Engineer: The target is the bacterial divalent-cation tolerance protein CutA: MTKAAPAEAAIVMTTAGSEADAESLASAMVESRLAACVQVMPIRSFYVWRGKPQRDAEWLLLIKTRGEHYVALETFIRAHHGYETPEIVMVPVSAGSPDYLAWLTARTELAARA

The starting antibody Fv, numbered sequentially along each chain, is: VH: DVQLQESGPSLVKPSQTLSLTCSVTGDSGSFQLWSWIRKFPGNRLEYMGFVIILNVAHYNPSLKSRISITRDTSKNQYYLDLNSVTTEDTATYYCANFYLDYWGQGTLVTVSA VL: DIVLTQSPATLSVTPGNSVSLSCRASQSVDNYLHWYQQKSHESPRLLIKYASTLMSGIPSRFSGSGSGTDFTLSINSVETEDFGMYFCQQSKTAFLTFGGGTKLEIK

A model of the two together, with the target as the first chain:
């Protein structure tokens, strides 16, 4: 298993409580080049909280990015998340098609020249 | 082609607010992340914090009650305000991007009565 | 916070010899460890990012190694232009921290 190297592709995952919140986060992350793409999908979450089973409807964000952006992404998501303990995790991309990975890298390049 | 330049006072009295400006040229990115760092006498570097999109900022916990870092994208400028300074805040102040591969020249600020 | 401890504090070397500078983190920073050079009256200059990736324009006599908590910056055949301060810095968390520095000076 390959850990996400800072320049390597990664998927950051988080959730939002409404579709509007998910879309607002996704647009901001793509427009800022912190993400190449954000996929948003409705989900059901099952877990135990304070001894009671929970079933929630929420929206999953799959944030296609590179590892070096994780700290900035976490900072941004926490500032705009409605949950006290938001789910924010990163998984490395261990393999991907070369053209897609090149596109992802280009779309997340923050060092721009005038 | 990206260039950063700090500006502001070189002498500040104790209890006042230290206010610095970082002017950025040659950068056309709208969501670049920027940082403030200071170097104390004796060569100790301290990361002060950063600002990202929508003026979301993260601060060094030891400074959190006195620091503000903001940006004005219309002017391509980033600001540091440090309240209630003491002589222990005497340092050379640098602005830099979040990834710390572009640095300004630094400006020495002395806090003295 | 993550404390970075650099050793030695001062390293005296004759040009042409090789040296190694140490940085130890109080907890794992994986490979999120970077090395900077700062000469007198200059701003810090990034040499190595992510433990071992040499920045463009930096001479190949510089190299970095390590992961987790123990990191090394190596300079093969030190040149007179290499003297100055060297700092490590971690970016594992949003509270970025620097090491105390190593002064590299002529013997």
């Amino acid at each position: 298993m390959t850990k996400a190297a800072p320049a390597e592709a990664a998927i950051v995952m988080t959730t939002a409580g409404s579709e509007a919140d998910a879309e607002s986060l996704a647009s901001a992350m793509v427009e800022s080049r912190l993400a190449a793409c954000v996929q948003v999908m409705p989900i059901r979450s099952f877990y135990v909280w304070r001894g009671k089973p929970q079933r929630d409807a929420e929206w999953l964000l799959l944030i296609k990015t590179r590892g070096e952006h994780y700290v900035a992404l976490e900072t941004f998501i926490r500032a705009h998340h409605g949950y006290e303990t938001p789910e924010i995790v990163m998984v490395p991309v261990s393999a991907g098609s070369p053209d897609y990975l090149a596109w992802l890298t280009a779309r997340t390049e923050l060092a721009a020249r005038a | 082609d990206v260039q950063l330049q700090e500006s502001g006072p070189s002498l500040v009295k104790p209890s006042q607010t230290l206010s610095l400006t970082c002017s950025v040229t040659g950068d056309s990115g709208s969501f670049q992340l920027w940082s403030w760092i200071r170097k104390f006498p004796g060569n100790r570097l301290e990361y002060m914090g950063f600002v990202i999109i929508l003026n979301v900022a993260h601060y060094n916990p030891s400074l959190k009650s006195r620091i503000s870092i903001t940006r004005d994208t219309s002017k391509n400028q980033y600001y540091l305000d440090l309240n209630s300074v003491t002589t222990e805040d005497t340092a050379t102040y640098y602005c830099a991007n979040f990834y710390l591969d572009y640095w300004g020249q630094g400006t020495l600020v002395t806090v003295s009565a | 916070d993550i404390v970075l401890t650099q050793s030695p504090a001062t390293l005296s070397v004759t040009p042409g010899n090789s040296v190694s500078l140490s940085c130890r983190a109080s907890q794992s920073v994986d490979n999120y460890l970077h090395w900077y050079q700062q000469k007198s009256h200059e701003s810090p200059r990034l040499l190595i990012k992510y433990a071992s990736t040499l920045m463009s324009g930096i001479p190949s006599r510089f190299s970095g190694s390590g992961s987790g908590t123990d990191f090394t910056l190596s300079i093969n055949s030190v040149e007179t232009e290499d003297f100055g301060m060297y700092f490590c810095q971690q970016s594992k968390t949003a509270f970025l921290t620097f090491g105390g520095g190593t002064k590299l000076e002529i013997k």

Analyst: Every structure and every effect on binding here is computed, not measured, and reflects how a structure prediction model rates the interface.

Engineer: What happens with tyrosine in place of heavy Phe31 and arginine in place of heavy Leu54?

Analyst: The pair scores above the start and becomes the parent. In CDR-H1, Phe31 only grazes target Glu31 and Ser32, whereas tyrosine rests against target Ser32, Arg33 and Leu110. In CDR-H2, Leu54 skims target Phe76 and His80, while arginine lies against Phe76. Both have longer reach and a polar tip, which may suit these partly polar surroundings, but their contributions can't be separated.

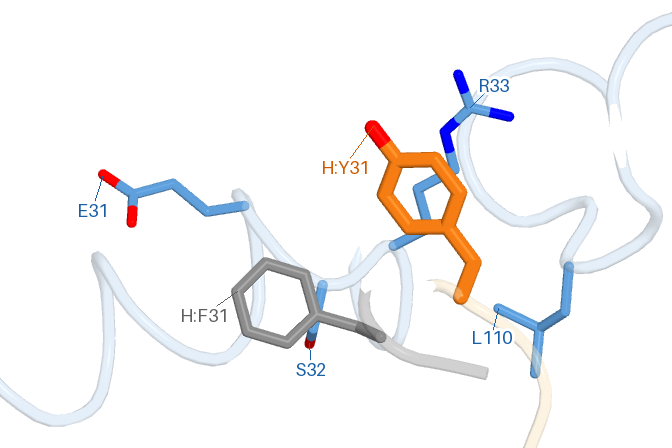
Tyrosine in place of heavy Phe31, with the old side chain gray, the new one orange, and target Glu31, Ser32, Arg33 and Leu110 blue. Here and below, any dashes link polar atoms that lie close in one sampled model; the text counts only contacts that most of the models share.

Engineer: Next, isoleucine in place of heavy Phe50 and glutamate in place of light Thr93?

Analyst: That is predicted to weaken binding, so the parent stays. The CDR-H2 phenylalanine covers Val71 and Thr75 on a target helix. Isoleucine, though hydrophobic, makes no lasting contact, and the pose shifts. Light 93 brushes target Val71 either way, so the missing ring is the likelier cause.

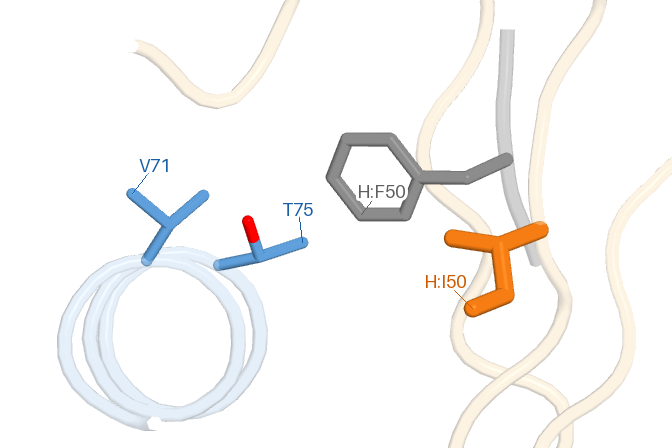
Isoleucine in place of heavy Phe50, with target Val71 and Thr75.

Engineer: How about leucine in place of heavy Tyr31, with glutamate in place of light Tyr32?

Analyst: It scores about level with the parent and isn't kept. The pose moves, and leucine meets target Ala111 and Ala112 instead of Ser32, Arg33 and Leu110. Glutamate gives up the light tyrosine's faint contact with target Gly67 and Met90. New nonpolar contacts may offset the losses.

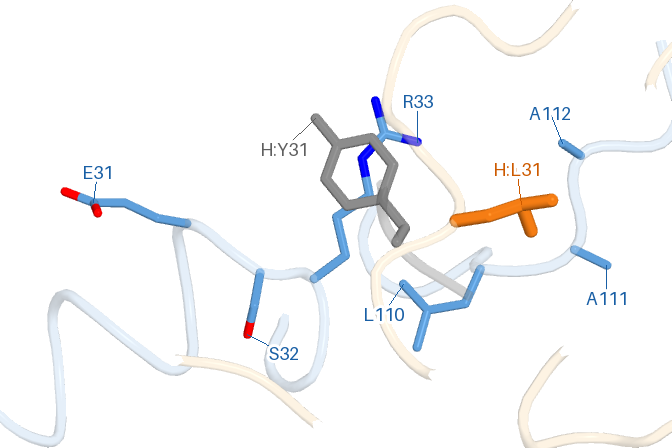
Leucine in place of heavy Tyr31, with target Ser32, Arg33, Leu110, Ala111 and Ala112.

Engineer: And glutamine in place of heavy Asp27, plus leucine in place of heavy Phe50?

Analyst: This scores below the parent and is dropped. Heavy 27 just reaches target Ala112 in both forms, while leucine loses target Val71 and Thr75. Hydrophobicity alone seems insufficient at heavy 50; the ring's breadth probably matters.

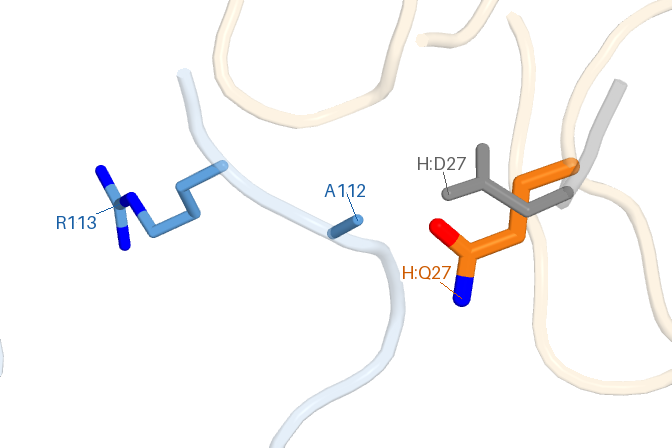
Glutamine in place of heavy Asp27, with target Ala112 and Arg113.

Engineer: What of tyrosine in place of heavy Leu33 and glycine in place of heavy Arg54?

Analyst: Predicted binding weakens sharply, and both are discarded. In the parent, Leu33 sits against target Leu110 and Arg54 against target Phe76. The variant has no reliable placement, so crowding by the tyrosine and a gap left by glycine are only possibilities.

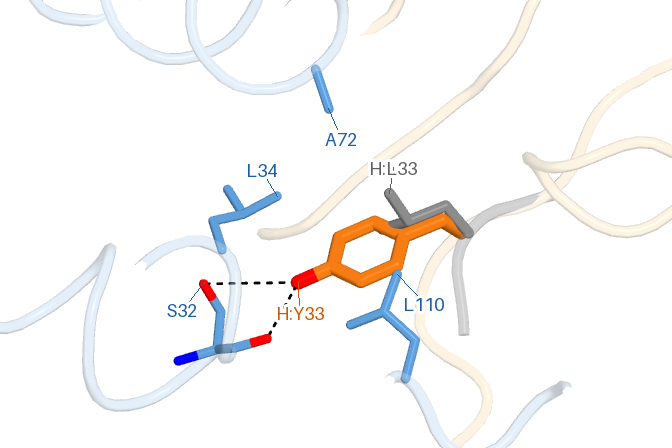
Tyrosine in place of heavy Leu33, with target Ser32, Leu34, Ala72 and Leu110.

Engineer: Suppose we take lysine in place of heavy Arg54 and glutamate in place of heavy Tyr99.

Analyst: The result scores far below the parent, which stands. Tyr99, in CDR-H3, nestles against target Glu68, His69 and Leu110 and hydrogen-bonds to His69. The variant's pose is uncertain, but glutamate removes the ring and could put like charge near Glu68. Lysine preserves arginine's charge, yet may contribute too.

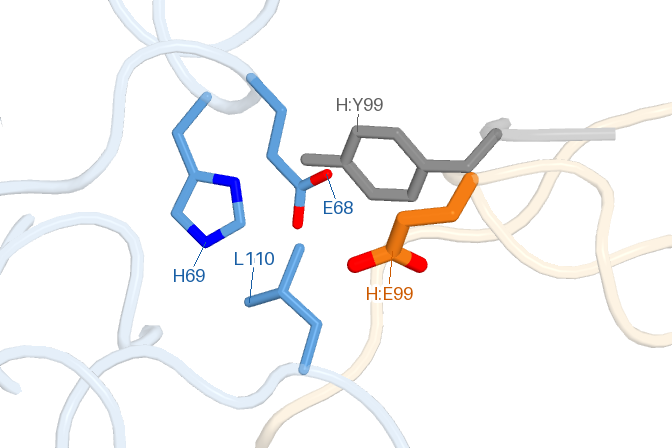
Glutamate in place of heavy Tyr99, with target Glu68, His69 and Leu110.

Engineer: Histidine in place of heavy Phe50, together with isoleucine in place of heavy Arg54?

Analyst: These are predicted to weaken binding greatly and aren't retained. No dependable pose emerges. Histidine offers a smaller, more polar ring to target Val71 and Thr75, and isoleucine lacks arginine's reach toward target Phe76. Either could be responsible.

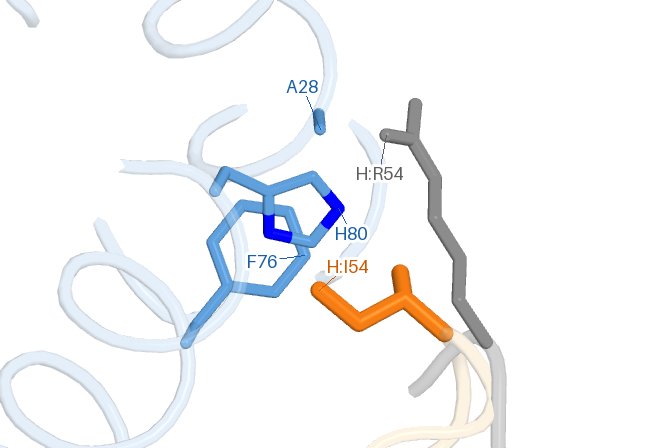
Isoleucine in place of heavy Arg54, overlaid on the parent's pose, with target Ala28, Phe76 and His80.

Engineer: What do serine in place of light Tyr32 and tyrosine in place of light Ser52 do?

Analyst: They score much like the parent, which is retained. In CDR-L1, serine loses tyrosine's marginal touch on target Gly67 and Met90. In CDR-L2, the new tyrosine grazes target Ala4, where serine made no regular contact. Both positions seem peripheral in this parent.

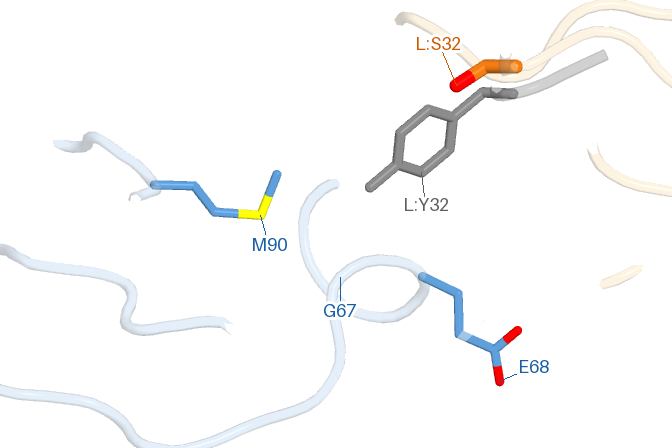
Serine in place of light Tyr32, with target Gly67, Glu68 and Met90.

Engineer: Then aspartate in place of heavy Phe50 and arginine in place of light Ser52?

Analyst: That combination scores well below the parent and is set aside. It can't be placed with confidence. Light Ser52 has no stable contact to lose, so I suspect the short, charged aspartate, a poor match for target Val71 and Thr75, though arginine isn't cleared.

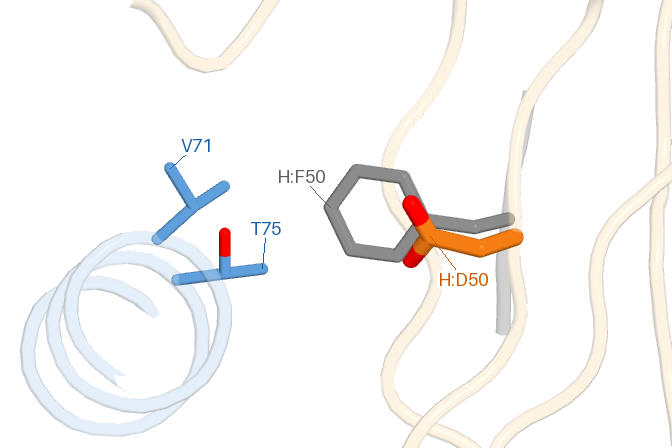
Aspartate in place of heavy Phe50, with target Val71 and Thr75.

Engineer: How do lysine in place of heavy Gly29 and glycine in place of heavy Arg54 fare?

Analyst: Binding is predicted to weaken, leaving the parent unchanged. Lysine skims target Ala111 and Ala112, adding little to Gly29's touch on Ala112. Gly54 loses target Phe76, and nearby heavy Ile52 loses target Ala72 and Thr75, so arginine may help seat the loop. The drop is milder than when Gly54 accompanies heavy Tyr33, suggesting that tyrosine carries its own cost.

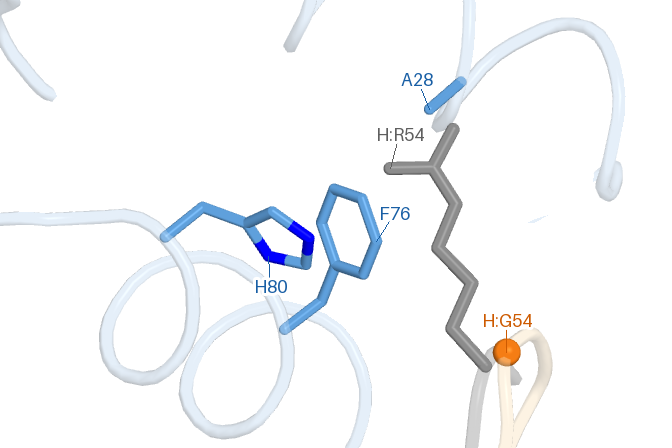
Glycine in place of heavy Arg54, with target Ala28, Phe76 and His80.

Engineer: What about glutamine in place of both heavy Tyr31 and heavy Phe50?

Analyst: It scores below the parent and goes no further. Gln31 trades tyrosine's packing for a hydrogen bond to the target Leu110 backbone and contact with Ala111. Gln50 lets go of target Val71 and Thr75. In the shifted pose, heavy Arg54 forms a salt bridge with target Glu31, but it and heavy Ile52 leave target Phe76. The polar gains apparently don't repay the lost packing.

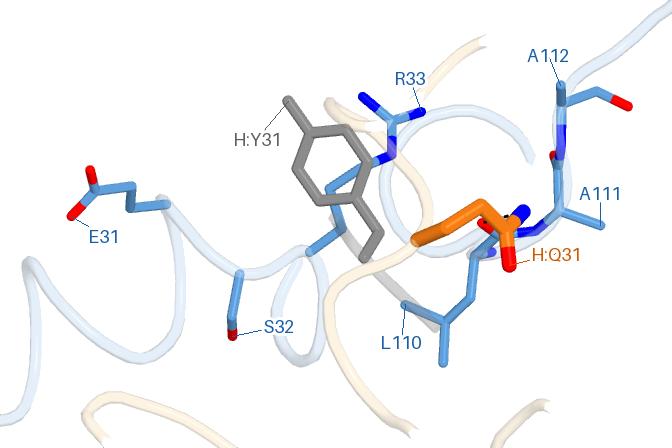
Glutamine in place of heavy Tyr31, with target Ser32, Arg33, Leu110 and Ala111.

Engineer: Now serine in place of light Asn31 and glutamine in place of light Phe95?

Analyst: This is predicted to strengthen binding, and it becomes the parent. The local contacts don't explain why: light 31 goes from grazing target Ala5 to grazing Pro6, and light 95, in CDR-L3, holds no contact either way. Elsewhere, heavy Val56 gains target Phe76, while target Arg113 forms a salt bridge with heavy Asp101 and meets heavy Tyr102. The effect may be indirect.

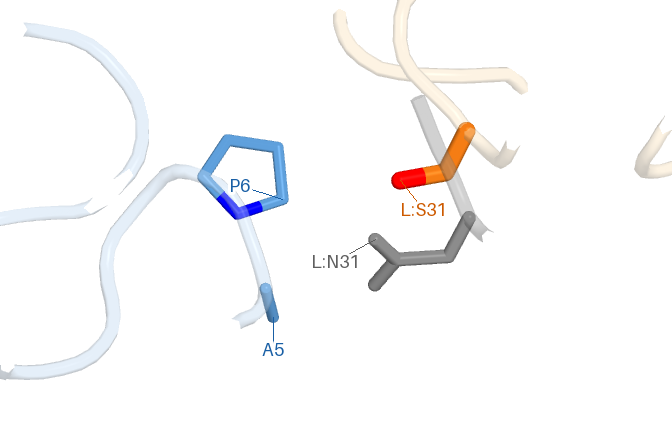
Serine in place of light Asn31, with target Ala5 and Pro6.

Engineer: Phenylalanine in place of light Tyr50, and tyrosine in place of light Ser91?

Analyst: The variant scores below the parent, so neither carries forward. Tyr50 rests on target Pro6 and hydrogen-bonds to target Glu68. Phenylalanine, lacking the hydroxyl, meets target Glu8 instead. Tyr91 lies against Glu68, where serine only brushed target Val71, but that may not replace the hydrogen bond.

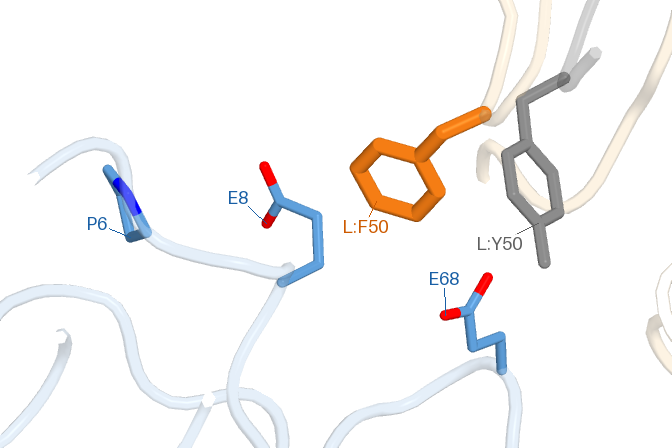
Phenylalanine in place of light Tyr50, with target Pro6, Glu8 and Glu68.

Engineer: What follows from arginine in place of heavy Phe98 and glutamine in place of heavy Tyr99?

Analyst: A steep weakening of binding is predicted, and the parent remains. Phe98 covers target Val71, and Tyr99 engages target Glu68, His69 and Leu110. With both rings gone, no trustworthy pose appears. Flexible polar side chains probably can't supply the same broad packing surface.

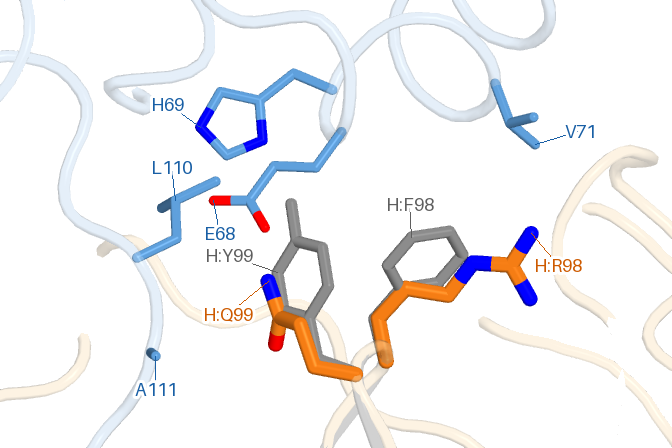
Glutamine in place of heavy Tyr99 and arginine in place of heavy Phe98, overlaid on the parent's pose, with target Glu68, His69, Val71 and Leu110.

Engineer: And asparagine in place of heavy Val56, with tyrosine in place of light Ala94?

Analyst: Together they score far below the parent and are dropped. Val56 fits against target Thr75, Phe76 and Ala79, a largely nonpolar patch ill suited to an amide. Ala94 lies just by target Val71 and Thr75, where tyrosine might crowd. Without a credible pose, both explanations are tentative.

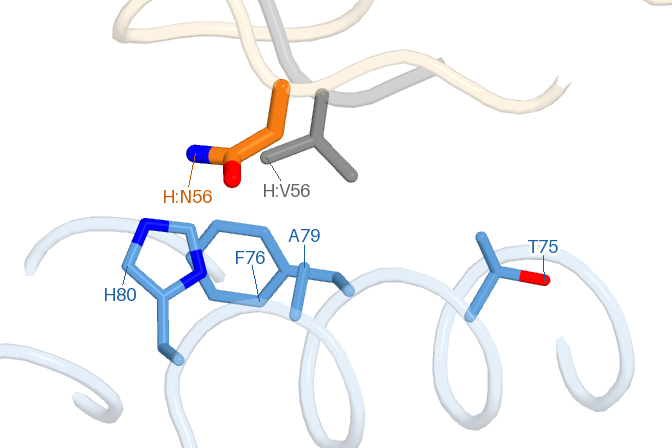
Asparagine in place of heavy Val56, with target Thr75, Phe76, Ala79 and His80.

Engineer: Asparagine in place of heavy Gln32, and methionine in place of heavy Ile53?

Analyst: This pair scores above the parent and replaces it. Ile53 contacts target Ala28, Ser32 and Phe76. Methionine keeps Ser32 and Phe76 and exchanges Ala28 for Met29 and Leu34, so its longer, flexible chain plausibly fits this hydrophobic patch better. Asn32 grazes target Ser32, where glutamine had no settled contact, and may share the credit.

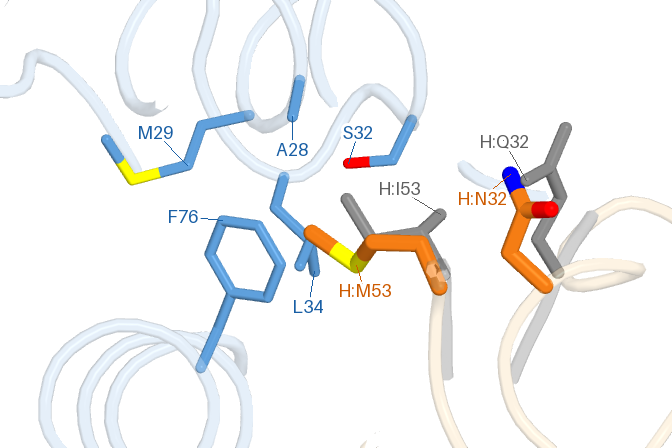
Methionine in place of heavy Ile53 and asparagine in place of heavy Gln32, with target Ala28, Met29, Ser32, Leu34 and Phe76.

Engineer: What about tryptophan in place of heavy Asp27 and leucine in place of light Ala94?

Analyst: They are predicted to weaken binding markedly and aren't adopted. Tryptophan meets target Leu110 and Ala111 rather than Ala112, and leucine presses on target Val71 and Glu74, where alanine only skirted the helix. Meanwhile, heavy Arg54 and light Tyr32 lose hydrogen bonds to the target backbone at Ser24 and Gly67, respectively. The added bulk may disturb the wider fit.

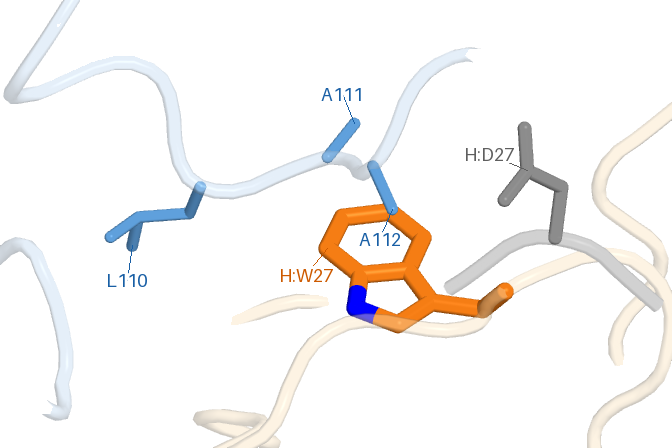
Tryptophan in place of heavy Asp27, with target Leu110, Ala111 and Ala112.

Engineer: Which design comes out best overall?

Analyst: The parent from round sixteen, which scores far above the start and has a confidently predicted interface. It carries heavy Tyr31, Asn32, Met53 and Arg54, plus light Ser31 and Gln95: VH: DVQLQESGPSLVKPSQTLSLTCSVTGDSGSYNLWSWIRKFPGNRLEYMGFVIMRNVAHYNPSLKSRISITRDTSKNQYYLDLNSVTTEDTATYYCANFYLDYWGQGTLVTVSA VL: DIVLTQSPATLSVTPGNSVSLSCRASQSVDSYLHWYQQKSHESPRLLIKYASTLMSGIPSRFSGSGSGTDFTLSINSVETEDFGMYFCQQSKTAQLTFGGGTKLEIK

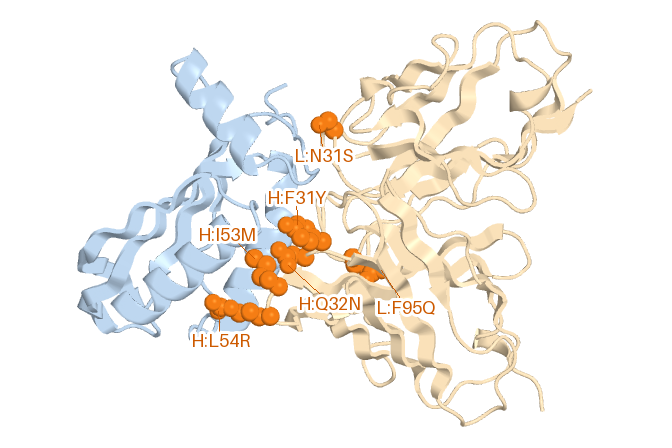
The final complex, with the target pale blue, the binder pale orange and side chains differing from the start as orange spheres.

Engineer: So what does this target want from a binder?

Analyst: The predictions favor nonpolar coverage of the target helix bearing Val71, Ala72, Thr75, Phe76 and Ala79, using phenylalanines at heavy 50 and 98 and aliphatic side chains at heavy 52 and 56. Methionine at heavy 53 extends that coverage to target Met29 and Leu34.

They also favor side chains that both pack and hydrogen-bond. Heavy Arg54 lies on target Phe76 and bonds to Ser24 and His80. Heavy Tyr99 bonds to target His69, light Tyr50 to target Glu68, and light Tyr32, though replaceable in an earlier parent, to the target Gly67 backbone.

They disfavor smaller or polar replacements for heavy Phe50, losing heavy Arg54 or the CDR-H3 rings, an amide at heavy 56, and bulk at heavy 33 or light 94. Since substitutions come in pairs, each preference remains an inference.